Side-chain substitutions in a minibinder against an odorant binding protein

The target is an odorant binding protein from Calyptratae.

Target sequence: MKYFVALLVIVACVSAEEWKPKTADEIKTLRAACLQEHPLSEEQMNRMKVFDFPDEEAVRKYLMCTSEKMDVYCPHEGYHADRIAKQFKMDMVEDDVKKLAEDCISSNPKGDKANDVHVYEVHKCLMASEVGQKVKSYIKSRQEQLAKQA

Starting binder sequence: EEEEELKELEELLFEMQDFFISLAIIMISNNNDGDGEEAEKAEKMLDEAILLYLEVEKKIKKLQ

Backbone model:
Amino acid sequence: MKYFVALLVIVACVSAEEWKPKTADEIKTLRAACLQEHPLSEEQMNRMKVFDFPDEEAVRKYLMCTSEKMDVYCPHEGYHADRIAKQFKMDMVEDDVKKLAEDCISSNPKGDKANDVHVYEVHKCLMASEVGQKVKSYIKSRQEQLAKQA
Amino acid sequence: EEEEELKELEELLFEMQDFFISLAIIMISNNNDGDGEEAEKAEKMLDEAILLYLEVEKKIKKLQ
């Protein structure tokens, strides 16, 4: 009886502390949950389709929601630049992506800002960085490639 | 009814676009970490989402 309880506690603690990059299915689910919690207007969605992120409360809270559910941001601990690097490195060197994330975090300190404002500023910095540009270029390239096959 | 259908198609396009970004990042990251199965799954999901996006875009242009 006692050994069952001790074993369960040990397994739970190990599982709860180990972080892994989110899978495609996990990201699909967490983004759907965040859209349900923070509905975006048609105008906001249309702008974000072309990677234009307006500085509006619903957009900021949506971005914070996704960052929290991906475990790359926490209101108490701030950003986990190592997790950002592992999740978003693409074909870049992981340590280079970590440095880009650290530079964006240090250039946009929280100070007395609300959490969603802080997240928004770091997000825009990351999307303007080399890693963000590669994401945009990759998606545009795949869209063009698949359009030719259709 | 055409206005409602167009609105529904535009909302679907946004959901697919945001999904593309997530899949592209996951696909490349997993390839660098050597998890070929998850990378293949993500790539297939991305291609399917892009193809659906292109079909929806064509339908929206017909309604305009």

Nothing here has been tested at the bench: all structures and all effects on binding are computed predictions.

The first candidate is Asn32Asp/Glu38Gly, with one substitution in each of the binder's two helices. Neither original residue has a known partner, because the starting design cannot be placed reliably on the target. Predicted affinity is lower. The placement remains uncertain, so contacts offer no explanation, and the starting sequence stays as the working design.

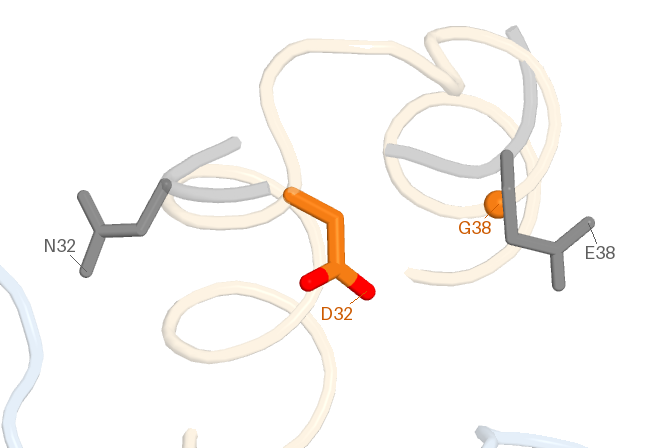
Asn32Asp/Glu38Gly, with the old binder overlaid on the new pose and no target residue near enough to draw; close-ups show old side chains in gray, new ones in orange and target residues in blue. Each close-up shows one of several predicted models, with close polar atoms joined by dashes; the description keeps to bonds found in a majority of the models.

Asn30Ala changes another first-helix residue with no assignable partner. Predicted affinity is higher, and this becomes the working design. The binder now has a defined position, although Ala30 makes no lasting contact with the target. Alanine favors helices more than asparagine does, so the benefit may come through the binder's own fold.

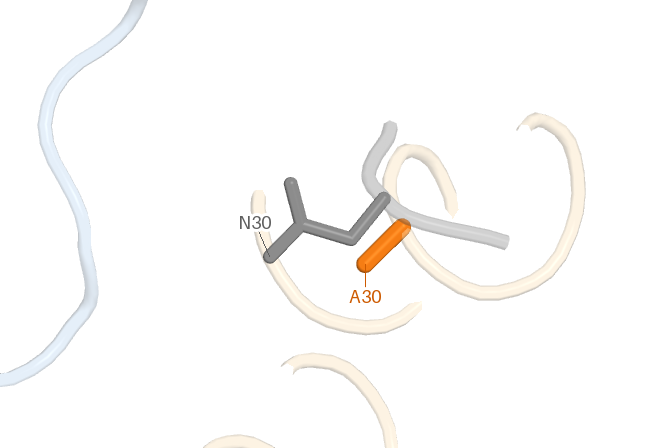
Asn30Ala, with no target residue close enough to be shown.

Ile28Phe/Glu38Lys alters two contacting residues. Binder Ile28 rests against target Met90, Asp91 and Tyr138, while Glu38 touches target Thr23 and hydrogen-bonds to the backbone of target Ala24. The pair has a much lower predicted affinity and is dropped. The binder loses its defined position, which could reflect the bulkier ring, the reversed charge or both.

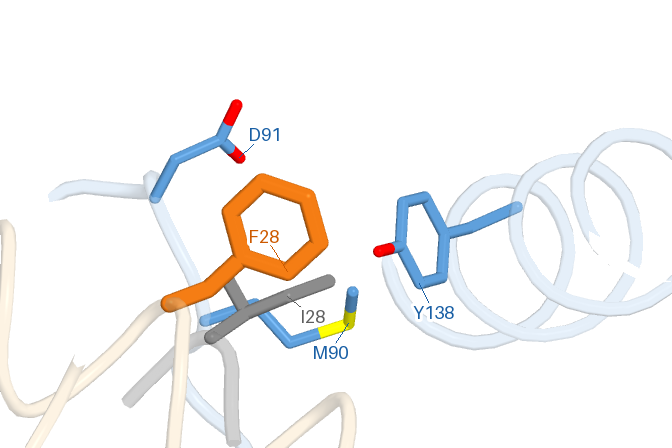
Ile28Phe beside target Met90, Asp91 and Tyr138.

Ile50Ala shortens a second-helix residue that lies against target Arg142, Gln143 and Leu146. Predicted affinity is far lower, so Ile50 stays. Again no reliable complex emerges. Alanine is probably too small to reach across these side chains, suggesting that isoleucine anchors the second helix.

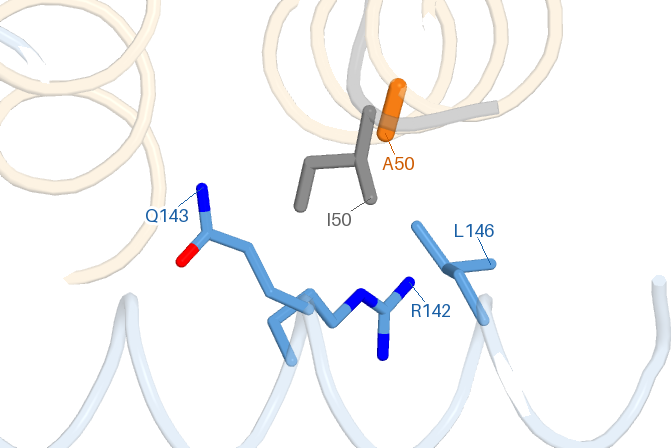
Ile50Ala with target Arg142, Gln143 and Leu146.

Phe19Asp replaces a first-helix ring that contacts target Ile27, Lys28 and Arg31. The result is a much higher predicted affinity and a new working design. Asp19 touches only Arg31. Nearby, binder Gln17 and Asp18 gain backbone hydrogen bonds with that arginine, and Gln17 takes over from Phe14 against target Leu35. Asp18 gives up its salt bridge to Arg31 and its hydrogen bond to target Tyr62. A small acid plausibly suits this positively charged patch better than a ring does, though the rearrangement may also contribute.

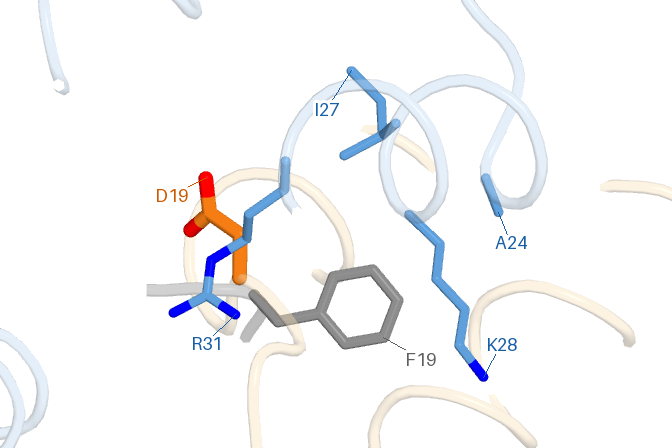
Phe19Asp among target Ala24, Ile27, Lys28 and Arg31.

Asp18Met/Leu54Trp involves both helices. Binder Asp18 has the backbone hydrogen bond with target Arg31, and Leu54 touches target Leu146 and Ala147. Predicted affinity is higher, and both substitutions are carried forward. Met18 lies against Arg31, while Trp54 keeps the leucine's partners and adds target Gln143. Binder Glu10 gains a salt bridge to target Lys49, and Glu11 and Phe14 meet target Met45 and Leu35, respectively, as Gln17 and Asp19 lose some contacts. Greater nonpolar coverage is a likely reason, but neither substitution can be credited alone.

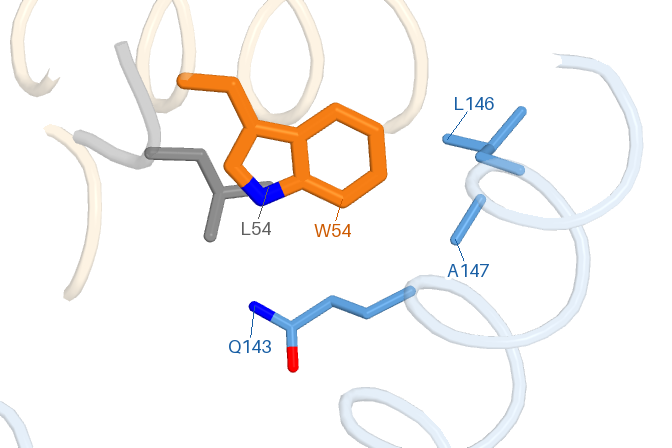
Leu54Trp next to target Gln143, Leu146 and Ala147.

Asn32His changes a first-helix residue that touches target Asp91, in a loop. Predicted affinity is essentially unchanged, and the working design keeps asparagine. Histidine makes the same contact, so this site seems to accept either polar side chain.

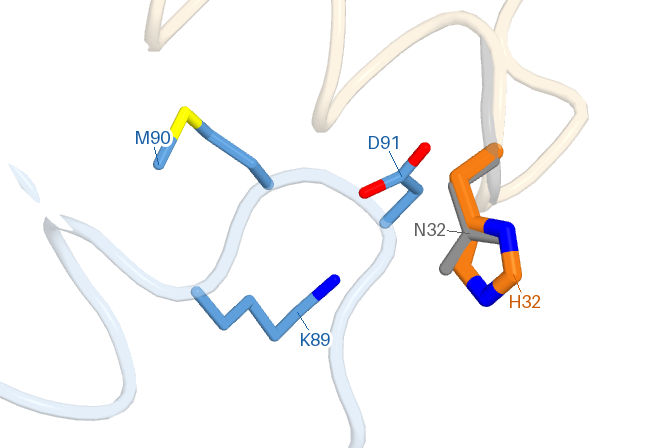
Asn32His near target Lys89, Met90 and Asp91.

Glu10Tyr removes a first-helix acid that forms a salt bridge with target Lys49 but also sits against the like-charged target Glu42. This candidate has a far lower predicted affinity and is set aside. Tyr10 still touches Glu42 but cannot form the bridge. Attraction to Lys49 apparently matters more than repulsion from Glu42, and a new salt bridge between binder Glu43 and target Arg142 does not compensate.

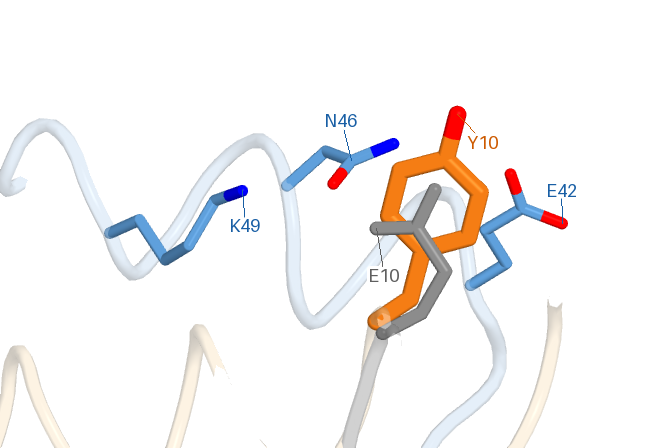
Glu10Tyr with target Glu42, Asn46 and Lys49.

In Gln17Met, the original first-helix glutamine also lies against target Lys49. Predicted affinity is much lower, and Gln17 is retained. Methionine keeps that contact and others appear elsewhere, so the contacts do not account for the loss. A polar amide may simply be a better neighbor for the charged lysine.

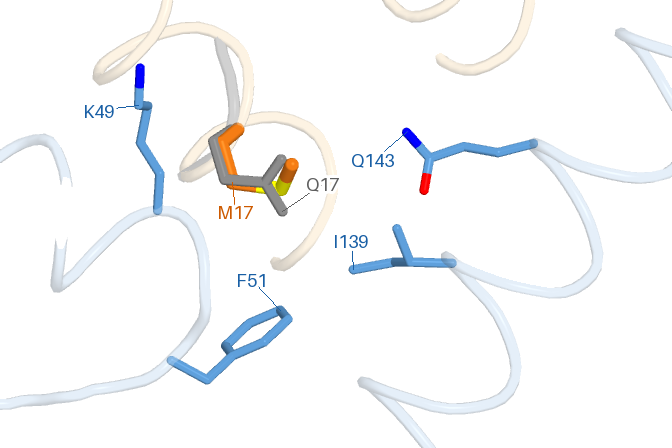
Gln17Met with target Lys49, Phe51, Ile139 and Gln143.

Ala24Gln enlarges a small residue of the binder's first helix that faces target Tyr138. The working design stands, as predicted affinity is far lower. Gln24 reaches target Ile139 as well, and a few contacts form elsewhere. However, binder Phe20 leaves Ile139, Met27 leaves Tyr138, and Asp19 loses a salt bridge with target Lys28. The longer side chain probably crowds a close fit and displaces its neighbors.

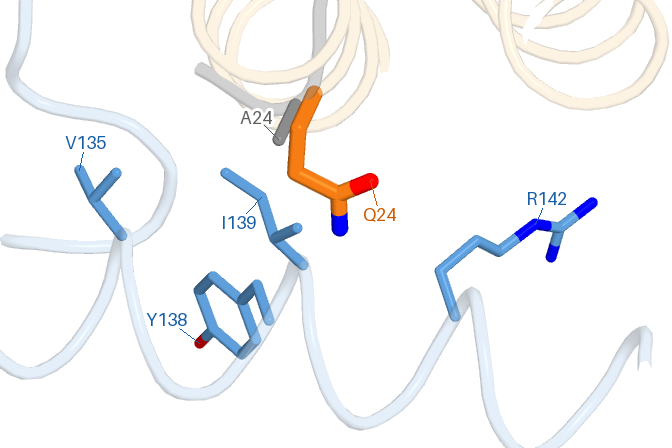
Ala24Gln facing target Val135, Tyr138, Ile139 and Arg142.

Phe20Gln exchanges the first-helix ring that touches target Ile139 for an amide. Predicted affinity is about the same, and the substitution is not adopted. Gln20 preserves the contact and adds a hydrogen bond to target Gln143, which may offset the loss of nonpolar surface.

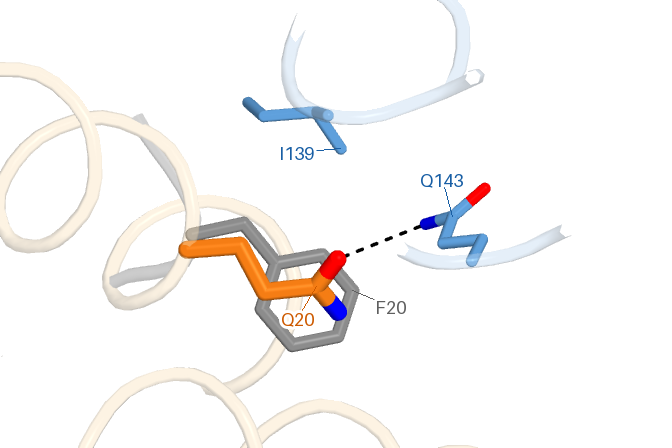
Phe20Gln beside target Ile139 and Gln143.

Ile28Phe is now tried alone, with the binder's isoleucine still against target Met90, Asp91 and Tyr138. Predicted affinity is lower, so isoleucine remains. The ring touches the same residues, and the binder even gains contacts elsewhere. The cause is therefore unclear, though a flat ring may fit between the target's loop and helix less well than a compact, branched side chain.

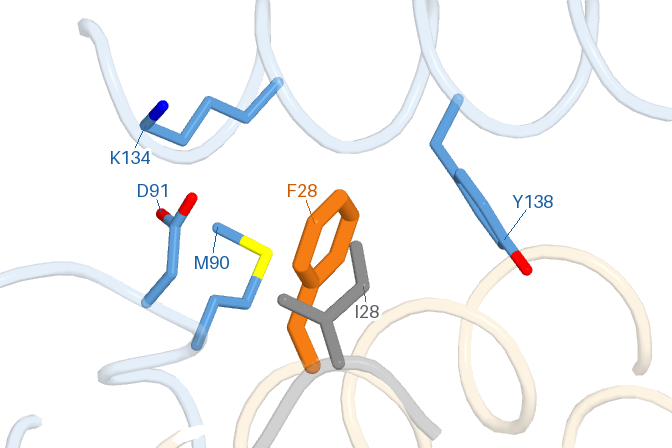
Ile28Phe with target Met90, Asp91, Lys134 and Tyr138.

Ser22Ala removes the hydroxyl from a first-helix residue that touches target Ile27 and hydrogen-bonds to target Arg31. A much lower predicted affinity follows, and serine is kept. Ala22 still meets Ile27 but cannot make the hydrogen bond, whose loss is the most likely cause.

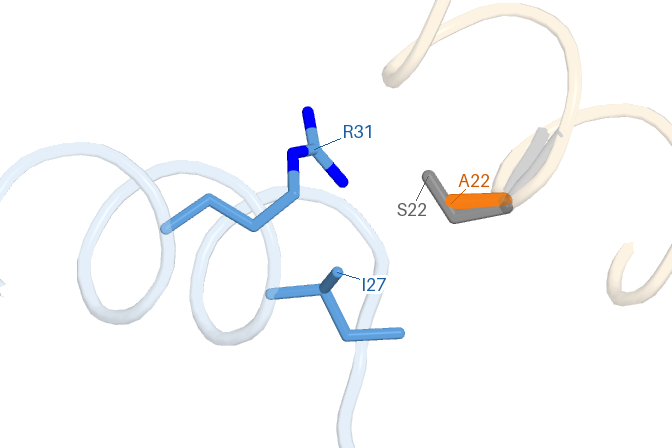
Ser22Ala alongside target Ile27 and Arg31.

Met27Lys puts a charge on a first-helix residue that rests on target Tyr138. Predicted affinity is higher, making this the working design. Lys27 keeps the contact and adds a hydrogen bond to the tyrosine. Binder Glu43 also hydrogen-bonds to Tyr138 and touches target Arg142, while Ile21 meets target Val135. Lysine probably suits the site because its long chain can lie against the ring while its amine reaches a polar partner.

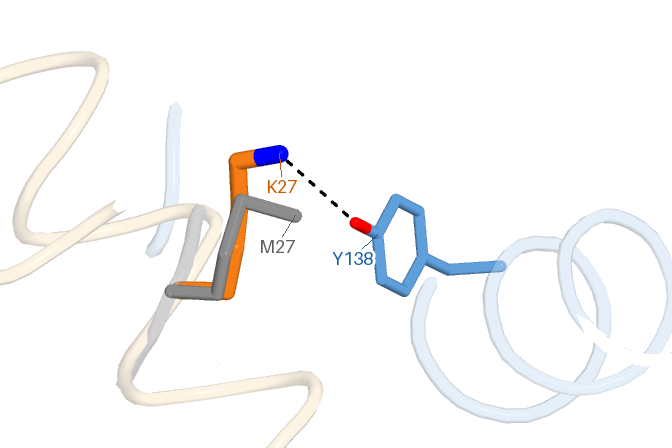
Met27Lys against target Tyr138.

Ile28Phe is next tested beside the new lysine, with the isoleucine's target partners still Met90, Asp91 and Tyr138. Here predicted affinity is far lower, and the substitution is rejected. Phe28 retains those partners, but binder Lys27 loses its hydrogen bond to Tyr138. That disruption may explain why the same apparent misfit costs more than it did beside methionine.

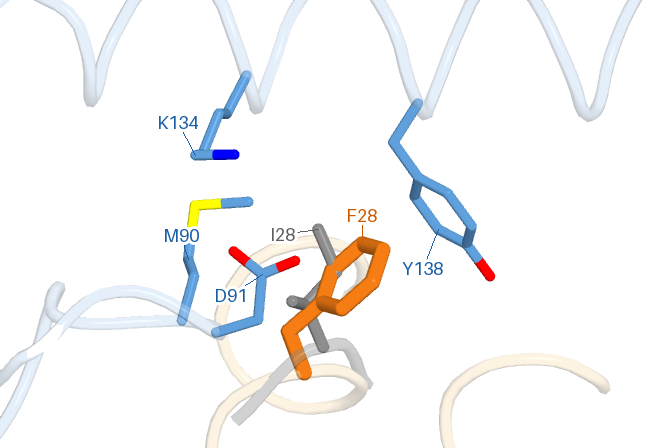
Ile28Phe in the Lys27 design, with target Met90, Asp91, Lys134 and Tyr138.

Glu11Lys/Phe14Leu changes two first-helix residues. Binder Glu11 touches target Leu35 and Met45, while Phe14 sits among target Leu35, Leu40, Met45, Met48, Lys49 and Tyr62. Together they give a lower predicted affinity, and neither is kept. Lys11 lacks the Met45 contact, Leu14 does not reach Leu40 or Tyr62, and binder Asp19 loses a salt bridge with target Arg31. Leucine may underfill the pocket, but its effect cannot be separated from the charge reversal.

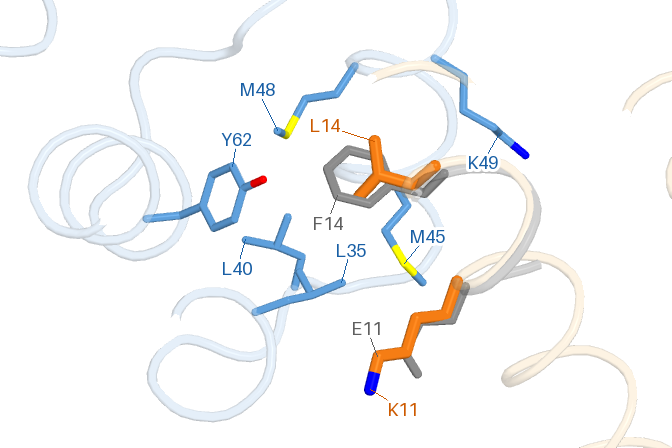
Glu11Lys/Phe14Leu with target Leu35, Leu40, Met45, Met48, Lys49 and Tyr62.

Phe14Arg replaces the same ring, in its largely nonpolar pocket, with a charged side chain. Predicted affinity is much lower, leaving the working design as it was. Arg14 only grazes target Leu40, and the helix appears to shift: binder Glu10, Glu11 and Glu15 lose their links to target Lys49, Met45 and Leu35, respectively. Burying a charge here is probably too costly. Both replacements of Phe14 are consistent with a pocket that prefers a large nonpolar ring.

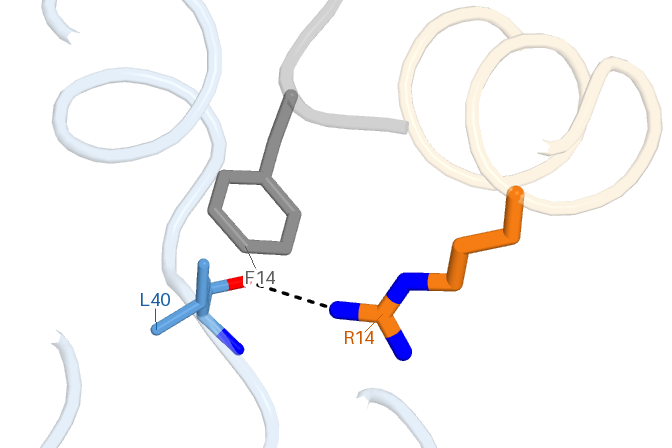
Phe14Arg near target Leu40, with the old binder overlaid on the new pose.

The best design overall carries Asp18Met/Phe19Asp/Met27Lys/Asn30Ala/Leu54Trp. Its predicted affinity is far higher than that of the starting design, and its interface is modelled with confidence.

Final binder sequence: EEEEELKELEELLFEMQMDFISLAIIKISANNDGDGEEAEKAEKMLDEAILLYWEVEKKIKKLQ

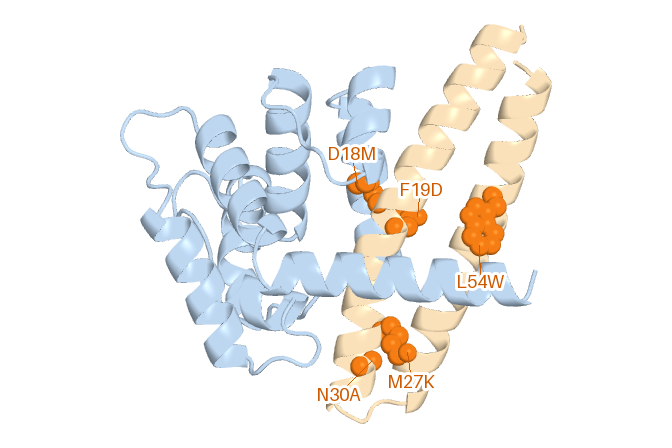
The final complex, with the target in pale blue, the binder in pale orange and side chains that differ from the start as orange spheres.

The predictions favor a binder with well-fitted nonpolar anchors: an aromatic ring at position 14 for the pocket around target Leu35, Met45 and Tyr62, isoleucine at 28 between target Met90 and Tyr138, and isoleucine at 50 against target Arg142, Gln143 and Leu146. Binder position 24 does best small, and Met18 and Trp54 are supported only as a pair.

Around these anchors, the predictions favor polar partners: binder Glu10 and Gln17 for target Lys49, Asp19 and the Ser22 hydroxyl for target Arg31, and Lys27 for target Tyr138. Binder Ala30 seems to help indirectly, while positions 20 and 32 tolerate the polar replacements tried. The changes to avoid are a charge at binder position 14, added bulk at 24 or 28, shortening at 50, and loss of the polar groups facing target Lys49 and Arg31.